Biochemist: The target is a protein from the PVC group containing an RNA polymerase sigma-70 region 2 domain: MQSLTPKEMDELVARVQRGDTAAFGDIVAEVQHDVRVFISTYASSASMIDEVLQAALVTCYQNIGQYELRGTFISWLKGIAKNTLRKELQQRSRQVAVEQDSLERVMIENSMIVLEQAEEDPRATRLSDCIAKLPQDLRSLLERKYIENIPVKSLAASLARKESWILVTLFRIRETLRICVSRGAA

The starting design is a 70-residue minibinder: NRERYVRIVIILIGMAEDYVFPTVLSLLEESDGDDSEESAEEYVEQFIRRIREAAASGNLVRLLFRIVFR

Structure prediction before any mutation:
């Protein structure tokens, strides 16, 4: 069940941070399906998906005190899940490498490097400024799609729109951002 | 602000994934013929090389920008 708002989710997280460990079960119940679906975009084995989910939730619990309450818990947890998957692939690399490299593994492994780096790329600041200029409803759609990883079908249903409308709108957002980012490039 | 940067990079990665993975899958699903399989393998090999080179040189965000925004 994925009905909690980001604010409501942060309220549960804050309870766990203050020592209410029973509230973590409520967090898991709220997020496990979304995180499982997210992992499945990068892994095809049901056993690997389950193992990554379990390890990510343990890591989440152990590090939950480091999460800042800014409505980003789901994206923070998905970042943990991606890192967990990278570690699982590295542990299994001798067996997986015998069969063949997969594009999914390469993309995850190298994208995680960026998330772990301390030095920030200044082009991200330009993109952030451009996103802030979007109308609120378009910015919300972008964030729900890519940070909260909500499927297009669910976005269409929640907005009473066709899936095609969501796809066209996301494409138009990308083109608006492309122009905005290009204006900042000299 | 590290949290703001991380959110932006997550958005950029997600947008890049939306363009790359469906393209590769489409090429692989269409590769019943020899030409299609060679195109998909070549695309994957070139993309992997570009990703690894960009990551090693600290240019992965720049590459992701090119994938998504040209």

Where do they meet?

Structural biologist: The binder's three helices lie against a largely helical site, including target L103 to D129, E143 to I147 and R174 to V181. All structures and effects on binding here are computed predictions, not measurements.

Biochemist: The first trial makes Y5R and G14V. What happens?

Structural biologist: The pair is expected to reduce affinity sharply. Binder Y5 rests against target E120, D121 and A124, while G14 grazes target Y146. Valine may crowd that spot, but the variant has no reliable pose to check.

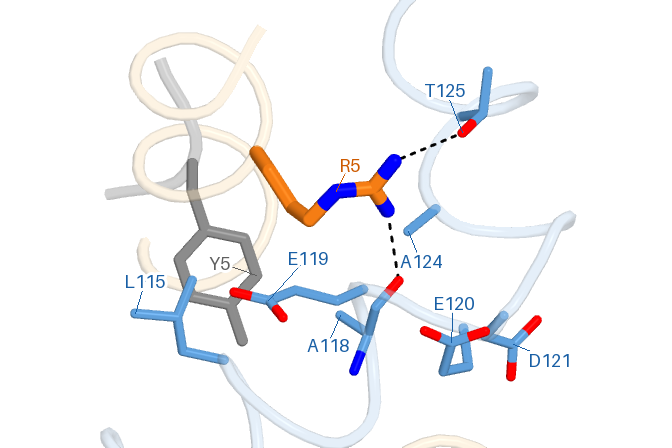
Y5R near target E120, D121 and A124, with the old side chain gray, the new one orange and target residues blue. In every panel, a dashed line is a polar contact in that particular model; the discussion ignores those that don't recur across predictions.

Biochemist: What about I51N with F69L?

Structural biologist: A large reduction in affinity is expected. Binder I51 touches target N110, and F69 lies against target L127, L177 and R178. Both changes remove nonpolar surface, a possible cause, though the model cannot place the variant confidently.

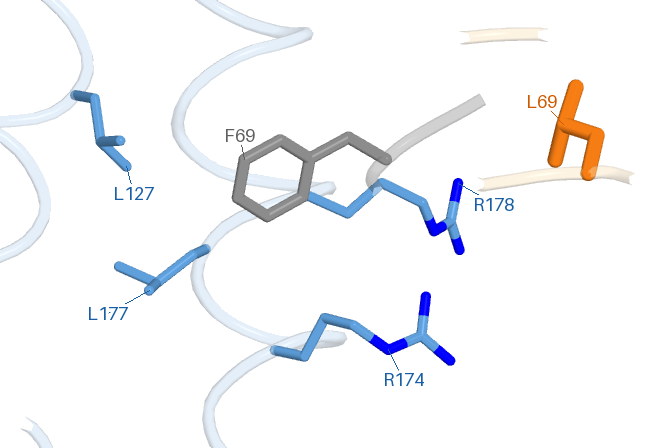
F69L on the earlier pose, with target L127, L177 and R178.

Biochemist: And I13V, G14V and F65Y?

Structural biologist: These are expected to reduce affinity greatly. Binder I13 meets target S111, and F65 meets target R123, L127 and V181, where a hydroxyl might fit poorly. G14V recurs, but without a dependable pose or a lone change, blame stays open.

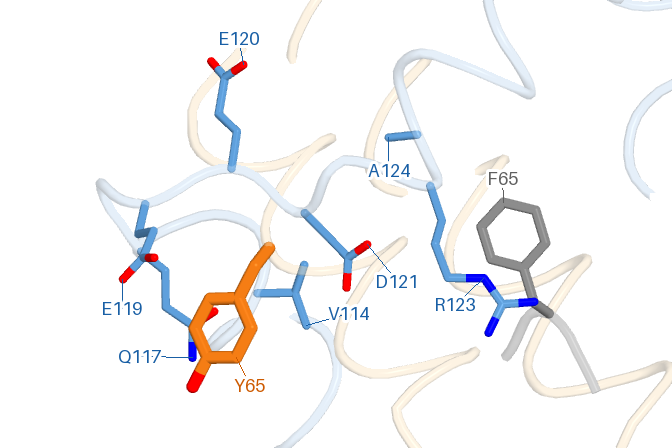
F65Y on the earlier pose, with target D121, R123 and A124.

Biochemist: How do I48S and F65K fare?

Structural biologist: Expected affinity falls steeply, and the pose is uncertain. Serine could lose binder I48's hydrophobic contact with target V106, while lysine would bring positive charge toward target R123.

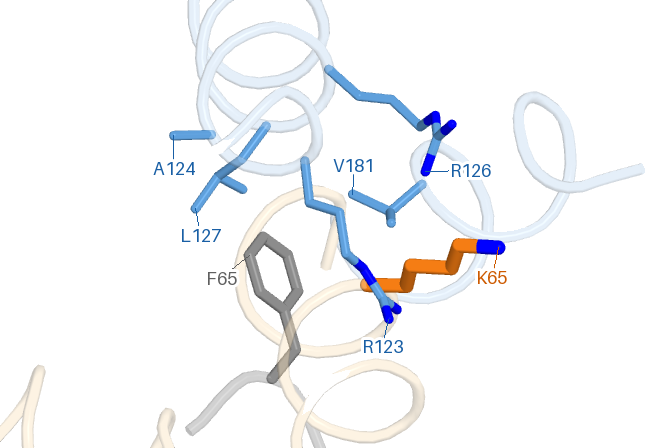
F65K on the earlier pose, with target R123, L127 and V181.

Biochemist: Y5H with D18S?

Structural biologist: They are expected to reduce affinity. Binder Y5 hydrogen-bonds to the backbone of target D121, and D18 to target Y146. Shorter side chains might not reach, but the new arrangement is unresolved.

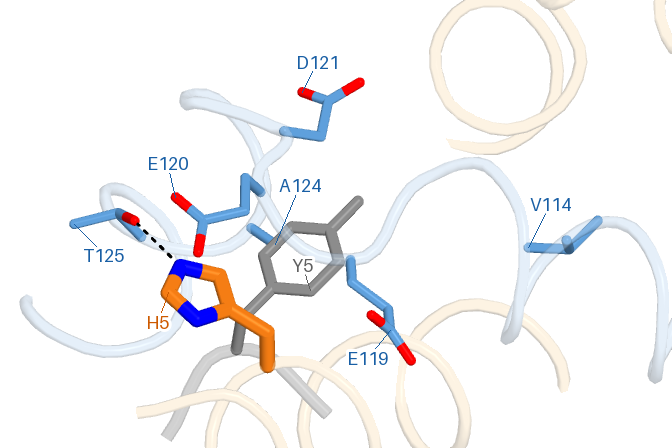
Y5H with target E120, D121 and A124.

Biochemist: What do D18Y and V68E do?

Structural biologist: Reduced affinity is expected. Tyrosine could disturb binder D18's bond to target Y146. Glutamate might seem suited to target R174, which binder V68 touches, but no trustworthy pose emerges to support a salt bridge.

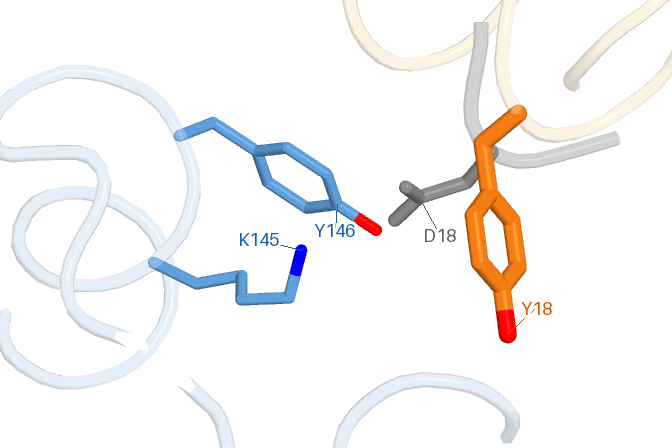
D18Y on the earlier pose, with target K145 and Y146.

Biochemist: Take I13D, G14P and F65W.

Structural biologist: That combination is expected to reduce affinity severely, leaving no convincing pose. Proline may distort the binder's first helix near target Y146, aspartate puts charge by target S111, and tryptophan may overfill the space at target L127.

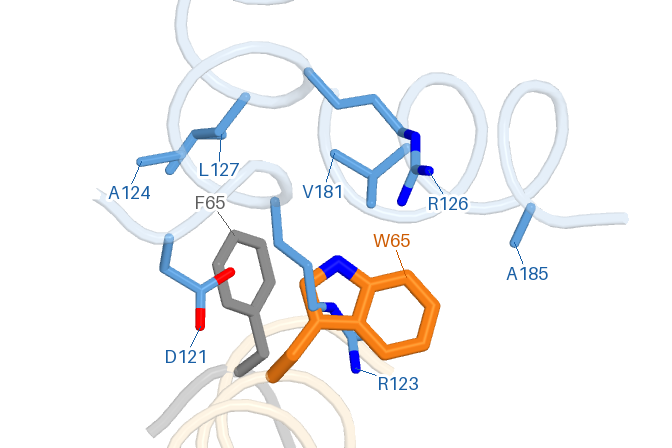
F65W on the earlier pose, with target R123, L127 and V181.

Biochemist: And E17D with F47Y?

Structural biologist: Expected affinity is greatly reduced. Binder E17 and F47 both touch target M107, and F47 also meets target L103. This oily patch may dislike polar groups moved closer, though the binder's placement is too doubtful to tell.

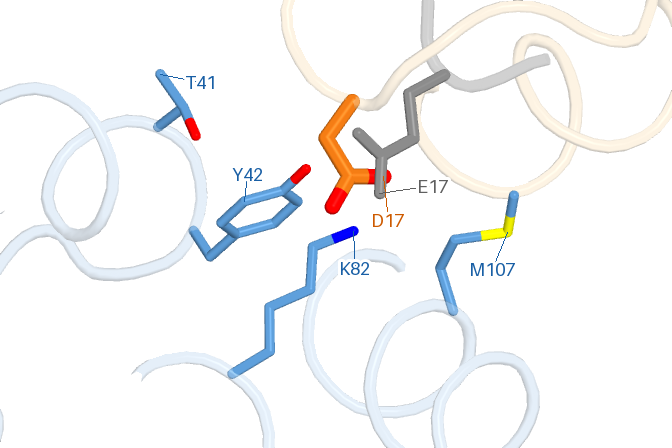
E17D on the earlier pose, with target Y42, K82 and M107.

Biochemist: What of Y5L and Y19Q?

Structural biologist: They are expected to reduce affinity strongly. Both remove binder rings that pack and hydrogen-bond, Y5 at target D121 and Y19 at target R174. With no firm pose, the cause is unclear. The starting design remains the current lead.

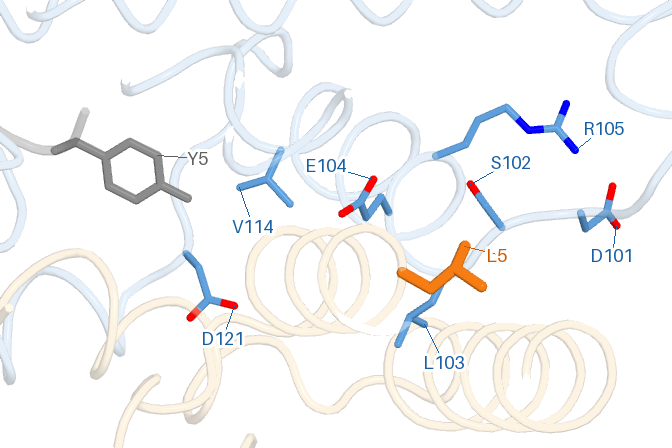
Y5L on the earlier pose, with target L103, V114 and D121.

Biochemist: How about I13Q and V61F?

Structural biologist: These are expected to enhance affinity greatly. Binder I13 only rests on target S111, whereas Q13 hydrogen-bonds to it and to the backbone of target M107. Binder V61 touches just target D121, whereas F61 spreads across target V114, Q117, A118, D121, R123 and A124.

Nearby, binder R2 gains a salt bridge to target E119, while R2 and Y5 each lose a bond to the target backbone. A filled hollow and satisfied polar groups could both contribute. The pair is carried forward as the current lead.

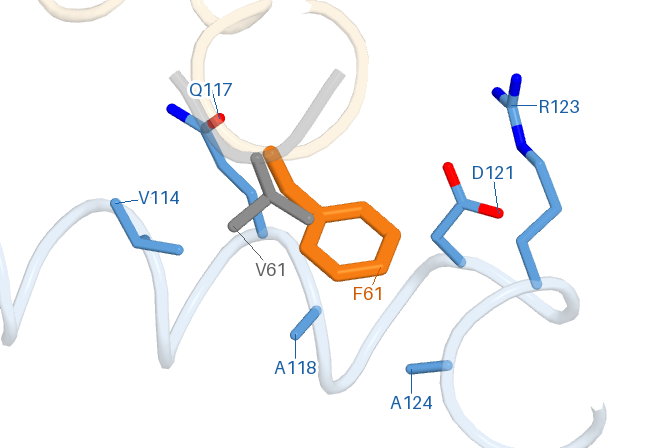
V61F with target V114, Q117, A118 and A124, the old binder laid onto the new pose.

Biochemist: Then P22D, L25E and R62S?

Structural biologist: The trio is expected to enhance affinity. Binder R62 sits against the like-charged target R123, and S62 hydrogen-bonds to it instead, plausibly relieving repulsion. Binder position 22 has no stable contact either way, and L25E gives up touching target V96. Their separate effects are unknown, and all three join the current lead.

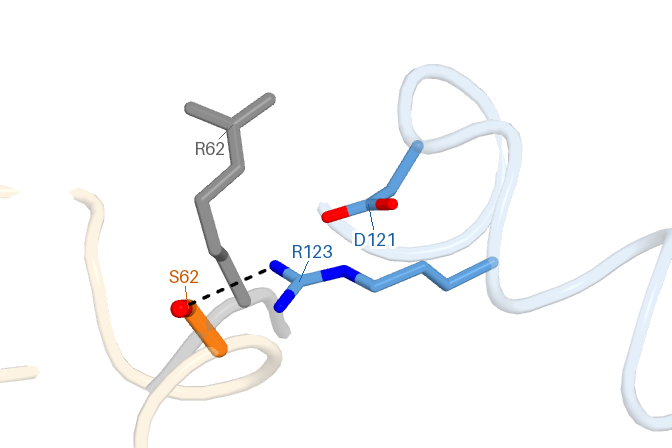
R62S with target D121 and R123.

Biochemist: What follows from E17L and E41V?

Structural biologist: Enhanced affinity is expected. Binder E17 lies near target E104, and binder E41 near target E99. Now L17 packs against target L103, E104 and M107, and V41 against target Q95 and V96. Trading repulsion for hydrophobic contact probably helps, and the current lead takes both.

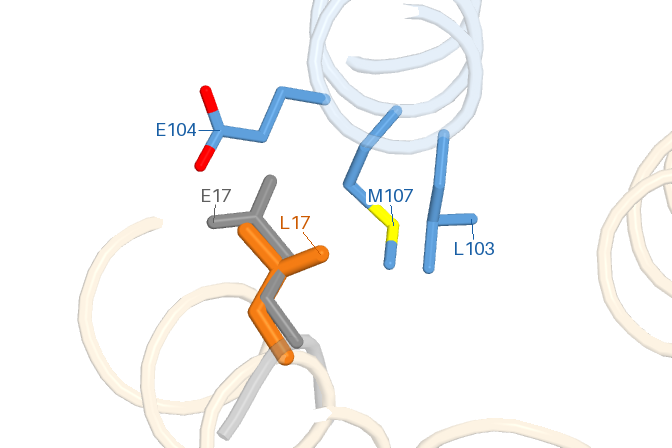
E17L with target L103, E104 and M107.

Biochemist: And Y5A with E45R?

Structural biologist: Expected affinity is about unchanged. Binder A5 loses the tyrosine's packing and its hydrogen bond to target T125, while binder R45 turns repulsion with target E99 into a salt bridge. The effects may cancel, or both may be minor. Neither change is kept.

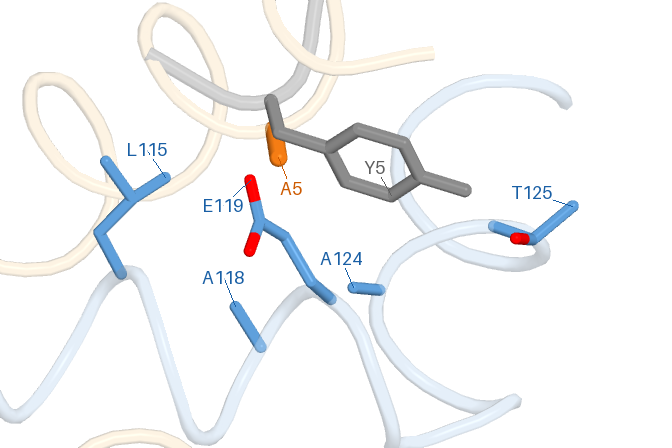
Y5A with target A118, E119, A124 and T125.

Biochemist: R4I, S26Q and L28I?

Structural biologist: They are expected to leave affinity much the same. Binder I4 loses the arginine's hydrogen bond to target S128 and salt bridge to target D129, suggesting these are dispensable. Binder I28 loses touch with target V96, and position 26 stays off the interface. The current lead stands.

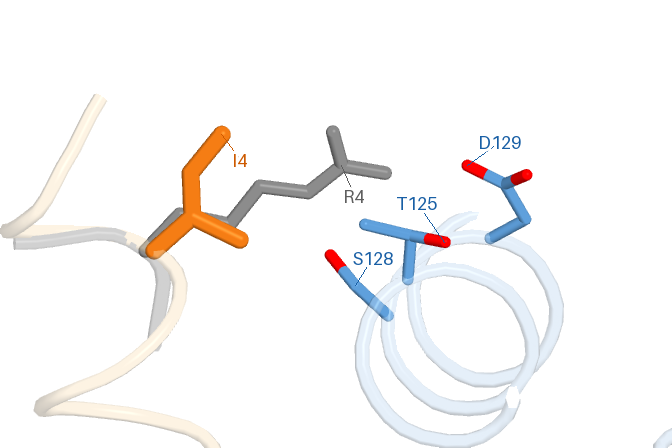
R4I with target T125, S128 and D129.

Biochemist: What about R7M, I10Y and D34S?

Structural biologist: No real shift in affinity is expected. Binder M7 exchanges a salt bridge with target E143 for packing, Y10 keeps the contact with target I147, and position 34 moves from target S45 to M48. These look like even trades, and none is adopted.

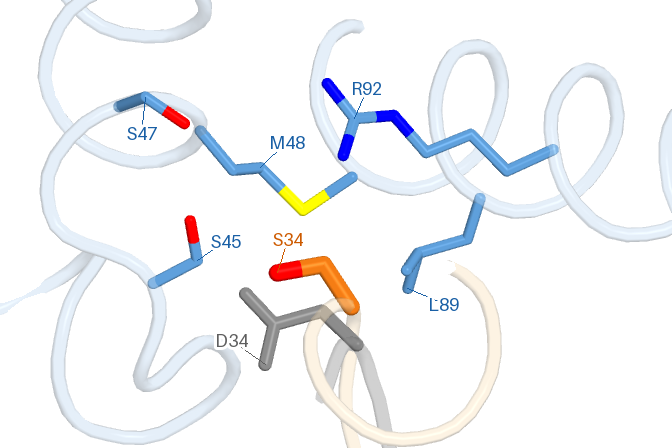
D34S with target S45 and M48.

Biochemist: And G14A with L28I?

Structural biologist: Affinity is expected to hold steady. Binder A14 packs on target Y146, which glycine only brushes, while binder I11 loses target L142. This time binder I28 keeps target V96. A methyl seems to fit at position 14, but the current lead is retained.

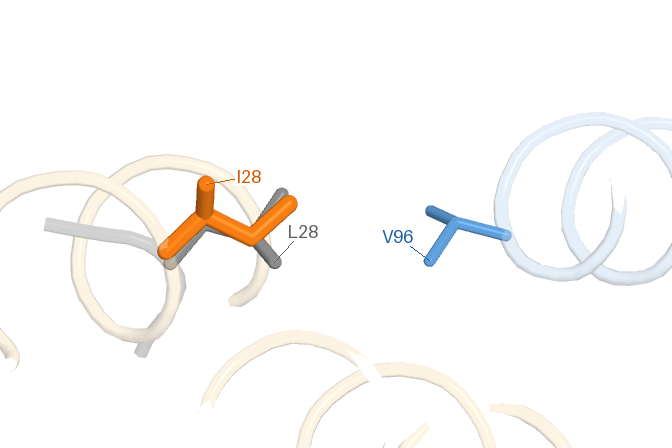
L28I with target V96.

Biochemist: Which design comes out best overall?

Structural biologist: The one carrying I13Q, E17L, P22D, L25E, E41V, V61F and R62S, with a confidently modelled interface and far higher expected affinity than the start: NRERYVRIVIILQGMALDYVFDTVESLLEESDGDDSEESAVEYVEQFIRRIREAAASGNLFSLLFRIVFR

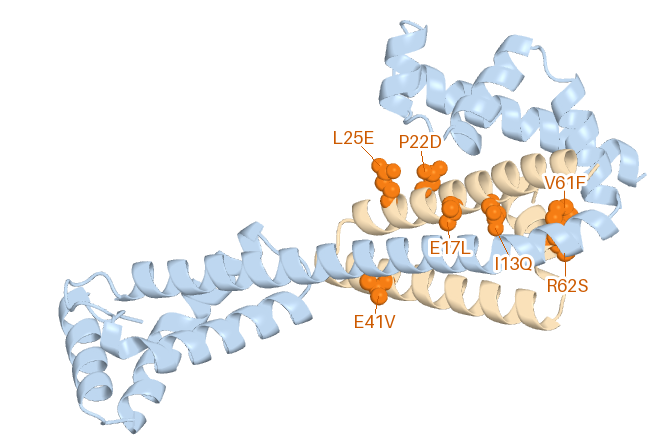
The final complex, with the target pale blue, the binder pale orange and changed side chains as orange spheres.

Biochemist: So what does this target want?

Structural biologist: The predictions favor an aromatic ring at binder 61, between target V114 and A124, and a hydrogen-bonding amide at binder 13, by target M107 and S111. They favor nonpolar side chains at binder 17 and 41, near target E104 and E99, and a small polar one at binder 62, beside target R123. Binder F47, I48 and I51 cover the target's L103 to M107 stretch, F65 and F69 meet target V181 and L177, and D18 bonds to target Y146. These seem worth preserving, while binder 4, 7 and 10 look more tolerant.

The predictions discourage facing the target's charges with like ones, thinning the hydrophobic contacts, and putting valine or proline at binder 14. Every trial combines changes, so each preference for a single position remains an inference.